# Side-chain replacements in a minibinder against a cyclophilin-like protein

The target was a cyclophilin-like domain-containing protein from Clostridia, possibly a single domain of it: MQGIMINVGGQSFQAILYDNETAKTLKERLPLTLLMEELNGNEKFYYLEDGLPTDSEHVGNIQTGDIMLFGSDCLVLFFDDFNTSYSYTRIGHIEDSQGFADALADGTVEVTFRAGE

The starting design was a 93-residue minibinder: NYFAELVREELIESAEEFKRQVDPELVSDETIDELVEKFLEIVERMAEKYPGMSYDSLVELIEEEAKKELKGIDEDVLRGMLRLLYKVAQRSR

Computed backbone of the complex, before any changes:
């Protein structure tokens, strides 16, 4: 069972990673502390210096706590629910997203990704 | 303007990728091409209007102007271009 911890706003959130090459490669690069930018009040994103393997699919619907890759190098944390026409590679999701949007606060935020226990 | 040229280069290289990432049944190639051109005009105009502004501040102003001028155009395509705008600012630090 692959999992990671996401620390932000003084809080910790457990995420489950999907069993794919993208999530595996990301996990191998942890820990990461990223200064993530915000768009549209529903995503935090960061362009990684080195890309990840891709297996893009039309996801249709985004849910709070989804962790996805846009293109080959844009890591995205979603914190609202909405429909999308974009393709993403799925990476994982936060198991209990209660309080996640609040912990992310407004604007640019420092997010630490680290391996789970 | 140097920032505007960096954004132009990134967006031109990314336009075909945007078309591949978006379901063509939902958004046409012509719509993406139109949005790219309109977005670049906004970037160029704002960069020339504020020539001494930091890239971080300029990006925020461009984002606000783009959302105002391009309302009603596909929000996901605009989101993709705004992500690239931030990418250019990030890599120019």
């Amino acid at each position: 069972m692959q999992g990671i911890m996401i620390n932000v706003g003084g809080q910790s959130f457990q995420a489950i990673l999907y069993d794919n090459e993208t999530a595996k490669t990301l996990k191998e690069r942890l820990p990461l502390t990223l200064l993530m930018e915000e768009l549209n009040g529903n995503e935090k994103f960061y362009y990684l210096e080195d890309g990840l393997p891709t297996d893009s699919e039309h996801v249709g619907n985004i849910q709070t706590g989804d962790i996805m890759l846009f293109g080959s190098d844009c890591l995205v944390l979603f914190f609202d629910d909405f429909n999308t026409s974009y393709s993403y590679t799925r990476i994982g999701h936060i198991e209990d997203s209660q309080g996640f949007a609040d912990a992310l606060a407004d604007g640019t935020v420092e997010v630490t990704f680290r391996a789970g226990e | 303007n140097y920032f505007a040229e960096l954004v132009r280069e990134e967006l031109i290289e990314s336009a075909e990728e945007f078309k591949r990432q978006v379901d063509p049944e939902l958004v046409s190639d012509e719509t993406i091409d139109e949005l790219v051109e309109k977005f670049l005009e906004i970037v160029e105009r704002m960069a020339e209007k504020y020539p001494g502004m930091s890239y971080d501040s300029l990006v925020e102003l461009i984002e606000e102007e783009a959302k105002k001028e391009l309302k009603g155009i596909d929000e996901d395509v605009l989101r993709g271009m705004l992500r690239l705008l931030y990418k250019v600012a990030q890599r120019s630090r």

The target site combined hydrophobic residues (L39, F45, Y47, F70), a polar cluster (N40, N42, E43) and a loop spanning F82 to Y88. Binder helix 4 supplied most contacts, while the end of helix 1 and the following loop met target S85 to S87.

Nothing was measured experimentally, and every structure and outcome here came from computational prediction. Each trial modified, and was compared with, the best design so far, termed the template. Replacement positions always refer to the binder.

## Helix 4 and the end of helix 1

Trial 1 combined R to L at position 79 with K to L at position 87. The arginine had touched target N40 and F82, hydrogen-bonded to N42 and paired with E43; the lysine had touched target Y47 and paired with D73. The predicted effect on binding was strongly negative. The leucines made packing contacts, but both salt bridges disappeared, as did the contacts of binder Q90. Packing apparently could not replace these polar interactions, although neither replacement was isolated.

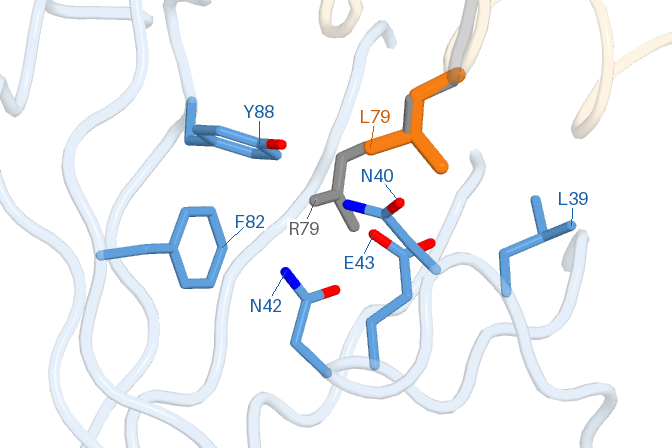
R to L at position 79 near target N40, N42 and E43, with the old side chain gray, the new one orange and target residues blue. The close-ups each come from a single predicted structure, whose polar contacts are dashed; some don't hold up in repeat predictions, and the text doesn't count them.

Trial 2 introduced V to L at position 22, where valine rested against target Y86. The variant's predicted affinity rose above the template's, and it became the new template. Leucine touched both target S85 and Y86, suggesting that its extra length covered the loop better.

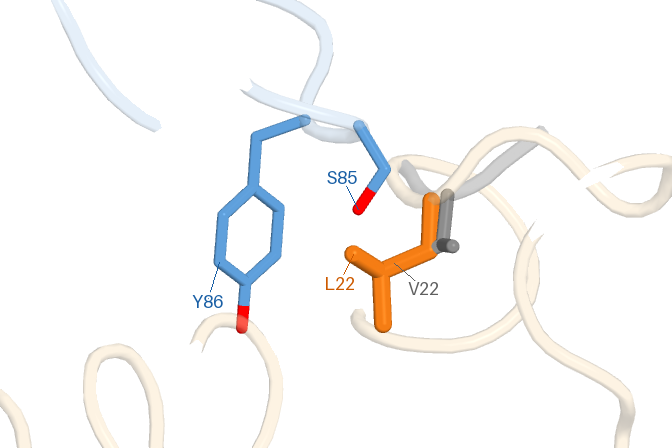
V to L at position 22, with target S85 and Y86.

Trial 3 tested Q to L at position 21, which lay against target F70 and Y86 and hydrogen-bonded through its backbone to S87. The replacement was computed to favor binding and was kept. The contacts were unchanged and so did not explain the gain, though leucine may better suit two aromatic neighbors.

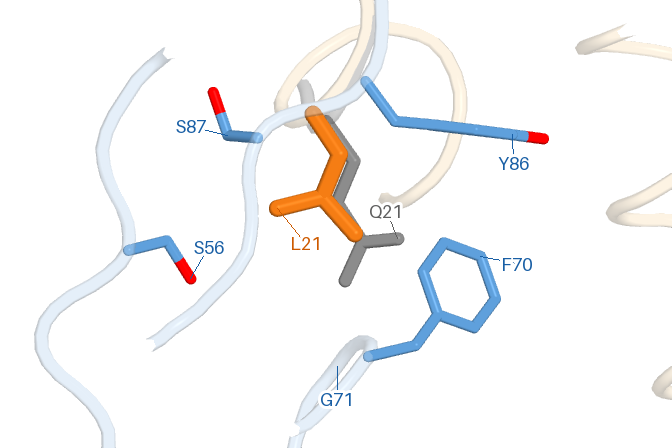
Q to L at position 21, with target F70, Y86 and S87.

## The polar cluster and its aromatic neighbors

Trial 4 paired K to Y at position 67 with R to I at position 83. The lysine had hydrogen-bonded to target N40; the arginine had crossed target L39, F45, Y47 and F70 and bonded to E43 and Y88. The modelled affinity trailed the template's by a wide margin. Tyrosine preserved the N40 bond, whereas isoleucine retained hydrophobic contacts but neither polar link, the likelier source of the loss.

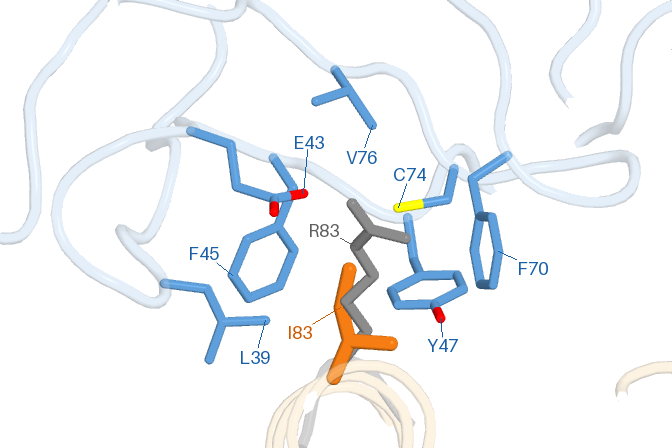
R to I at position 83, with target E43, F45, Y47 and C74.

Trial 5 combined F to I at position 18, which touched target F70, with R to Y at position 79, in the polar cluster. The variant looked like a much worse binder in the prediction. Isoleucine only grazed target Y86, and tyrosine bonded to target N40 instead of N42 and E43. Either change could have contributed.

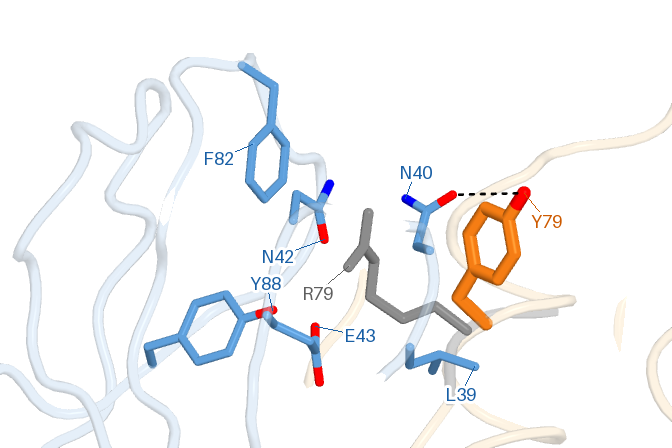
R to Y at position 79, with target L39, N40 and E43.

Trial 6 altered the same arginine alone, with R to Q at position 79. The computed effect on binding was negative. Glutamine hydrogen-bonded to target E43 but lost N40, N42 and F82, suggesting that this bond alone was insufficient.

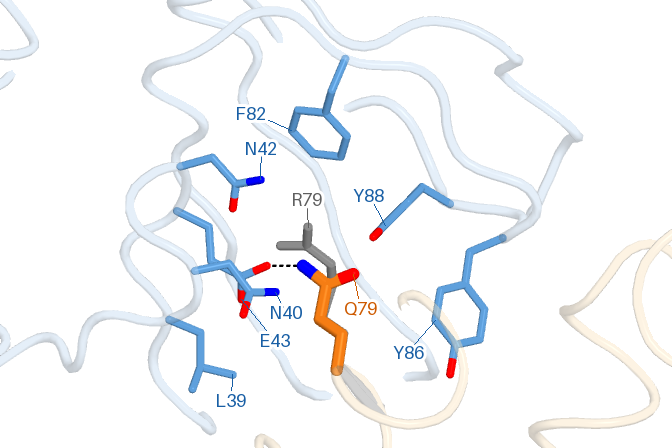
R to Q at position 79, with target N40, N42, E43 and F82.

Trial 7 joined R to W at position 79 with R to K at position 93; these arginines had paired with target E43 and E37, respectively. Predicted affinity sank far below the template's. Tryptophan touched target L39 and bonded to N40, while lysine found no stable partner. The lost salt bridges, and perhaps the bulky ring, were plausible causes.

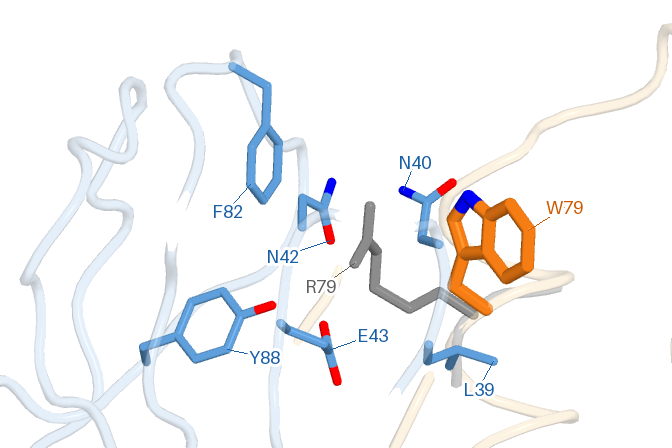
R to W at position 79, with target L39, N40 and E43.

Trial 8 tested R to N at position 79, again removing a charged partner of target E43. The replacement was predicted to be roughly neutral for binding, and the template kept arginine. Asparagine hydrogen-bonded to both target N40 and E43. Comparison with glutamine suggested that engaging both residues mattered more than carrying a positive charge.

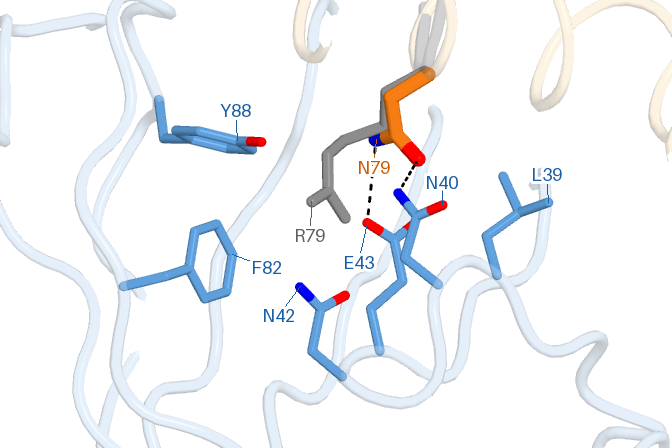
R to N at position 79, with target N40, N42 and E43.

Trial 9 combined F to L at position 18 with L to V at position 26, whose residues touched target F70 and S85, respectively. The modelled affinity exceeded the template's, and both replacements were carried forward. Binder L18 now met target Y86, though later models placed it against F70, and binder V26 stayed against target S85. The smaller side chains may have fitted more easily, but their contributions were not separated.

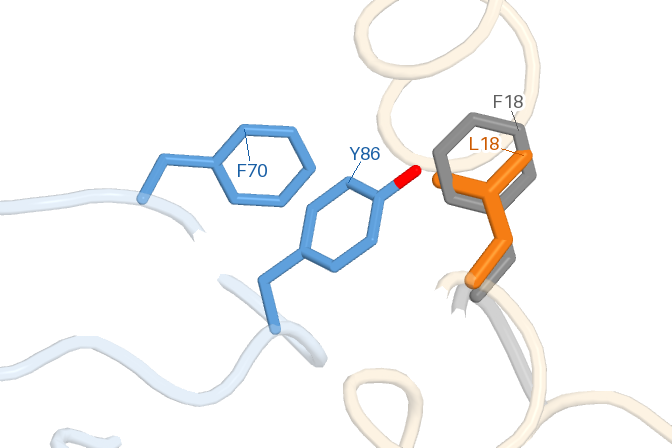
F to L at position 18, with target F70 and Y86.

Trial 10 paired E to I at position 17, which skimmed target G71 and S72, with R to M at position 79, in the polar cluster. As modelled, the variant looked like a far weaker binder. Isoleucine made no lasting contact, and methionine merely rested against target N40. Its lack of a polar bond to target E43 offered a likely explanation.

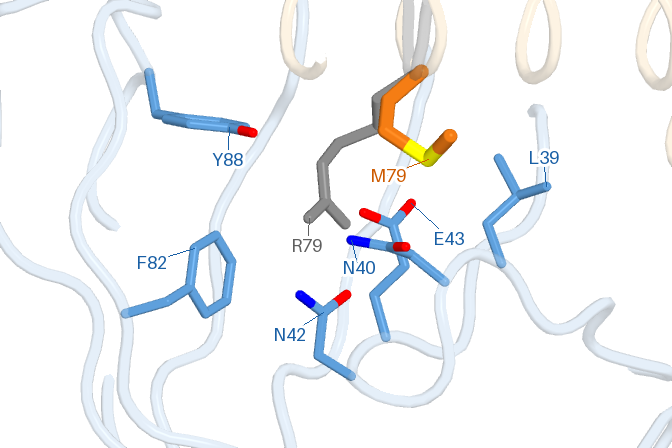
R to M at position 79, with target N40, N42 and E43.

Trial 11 introduced R to M at position 83, where arginine lay among the target's aromatic rings and bonded to E43 and Y88. The predicted effect on binding was negative. Methionine contacted target L39, F45, Y47 and F70 but made neither bond, and binder R79 shifted partners. The site appeared to favor a polar tip as well as a long aliphatic stem.

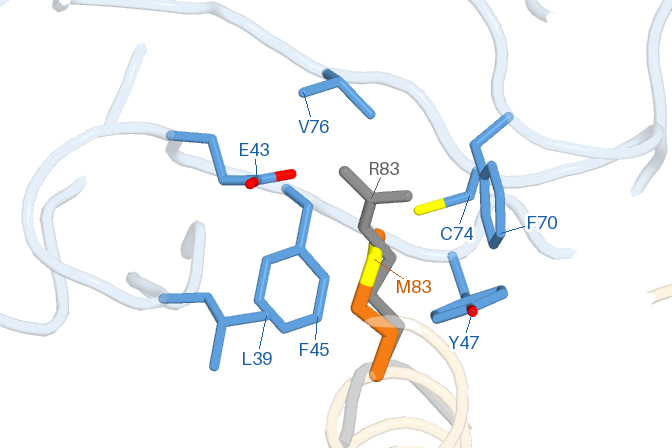
R to M at position 83, with target E43, F45, Y47 and F70.

## The target loop and the length of helix 4

Trial 12 combined D to Q at position 23 with D to L at position 76. Binder D23 had touched target H58 and paired backbones with S85, while binder D76 had hydrogen-bonded to target T84, S85 and Y86. Predicted affinity fell far below the template's. The variant could not be placed reliably on the target, so no new contacts could explain the result.

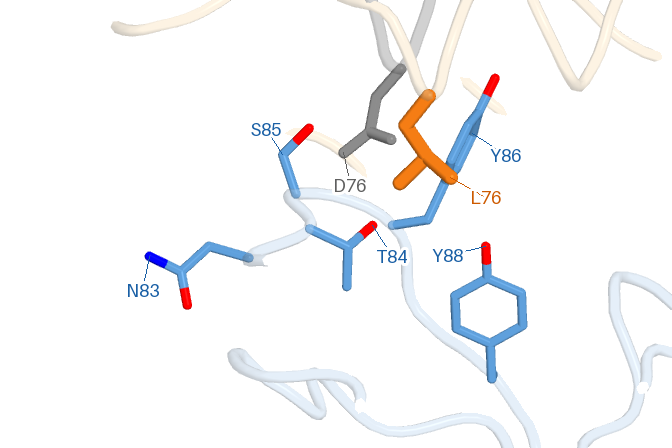
D to L at position 76, with the variant overlaid on the earlier design's pose beside target T84, S85 and Y86.

Trial 13 made the replacements E to K at position 9 and A to K at position 89, neither previously in steady contact with the target. The pair was computed to favor binding and entered the template. Binder K89 formed a salt bridge with target E37, whereas binder K9 still lacked a partner. The bridge was the likelier cause, although a contribution from overall charge could not be excluded.

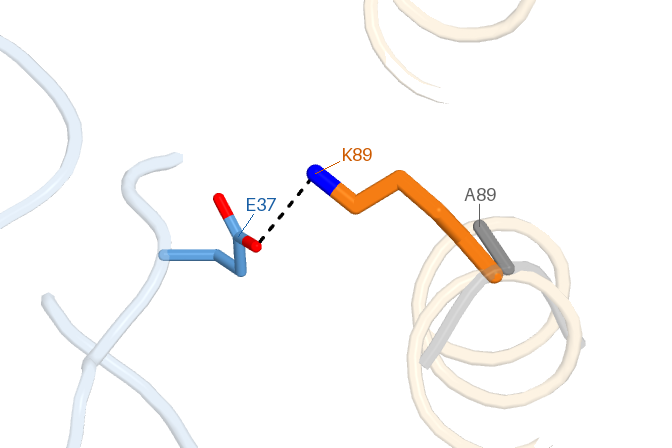
A to K at position 89, with target E37.

Trial 14 paired E to F at position 63, which brushed target L39, with R to E at position 79, a partner of target E43. The expected affinity trailed far behind the template's. Phenylalanine made no persistent contact, and the new glutamate lay close to target E43, probably turning attraction into repulsion.

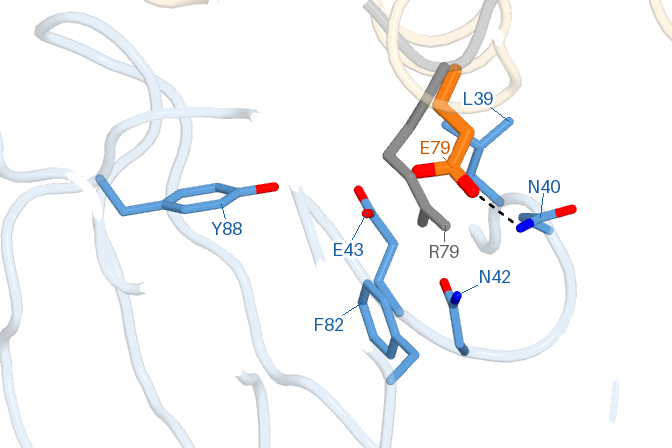
R to E at position 79, with target L39, N40 and E43.

Trial 15 tested R to Y at position 93, where arginine paired with target E37. In the prediction, the variant looked like neither a better nor a worse binder, and it was not adopted. Tyrosine had no steady partner, so the terminal salt bridge seemed dispensable, perhaps because binder K89 also engaged target E37.

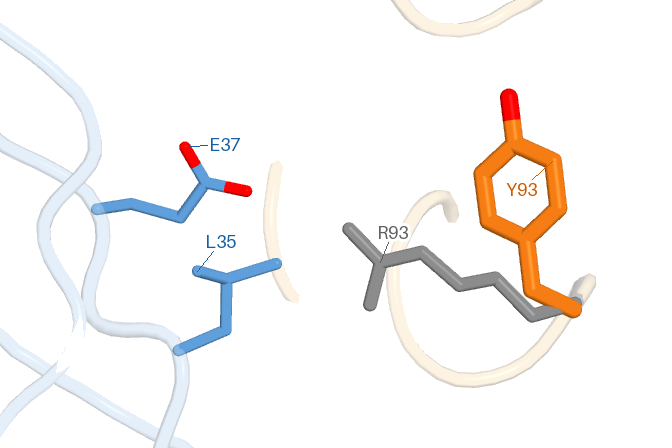
R to Y at position 93, with target L35 and E37.

Trial 16 combined E to N at position 63, at the margin of target L39, with R to N at position 83, which linked the target's aromatic patch to E43. The computed effect on binding was strongly negative. Binder N63 made no stable contact, and binder N83 touched only target L39. Although tolerated at position 79, asparagine was probably too short for position 83.

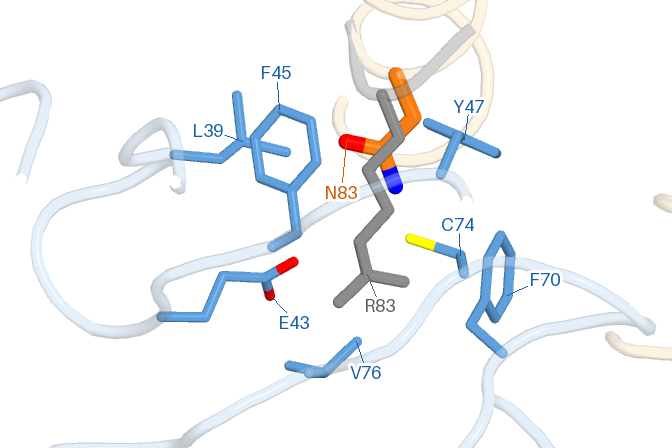
R to N at position 83, with target L39, E43, F45 and Y47.

Trial 17 joined D to L at position 76, which bonded to the target loop, with L to M at position 82, which touched target L39. Predicted affinity dropped far below the template's. Methionine preserved the L39 contact, while binder L76 kept target Y86 but lost T84 and S85. A leucine side chain cannot accept hydrogen bonds, which may also have mattered in trial 12.

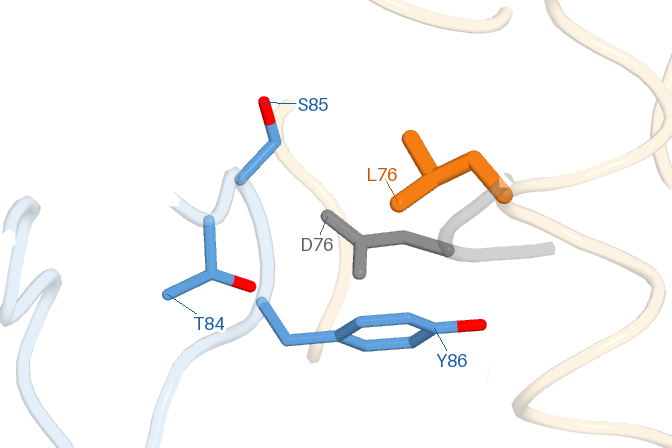
D to L at position 76, with target T84, S85 and Y86.

## The interface as a whole

The best design, from trial 13, was predicted to bind far better than the start. It carried the new residues K9, L18, L21, L22, V26 and K89: NYFAELVRKELIESAEELKRLLDPEVVSDETIDELVEKFLEIVERMAEKYPGMSYDSLVELIEEEAKKELKGIDEDVLRGMLRLLYKVKQRSR

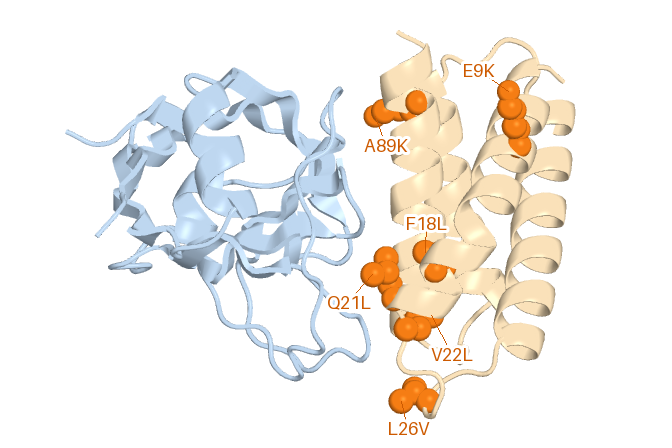
The final complex, with the target pale blue, the binder pale orange and side chains that differ from the start as orange spheres.

The predictions favored polar anchors on binder helix 4. Position 83 preferred arginine, which could both cover the target's aromatic patch and bond to E43 and Y88. Position 79 suited arginine or asparagine, each engaging target N40 and E43 together. Aspartate at position 76 suited target T84 and S85, although it was only replaced alongside other residues.

Around these anchors, the models favored leucine at positions 21 and 22, against target F70, S85 and Y86. Paired trials also supported leucine at position 18, valine at position 26 and lysine at position 89, opposite target E37, while position 93 tolerated losing its salt bridge. The predictions argued against hydrophobic replacements at positions 76, 79 and 83, a short side chain at position 83, and glutamine or a negative charge at position 79.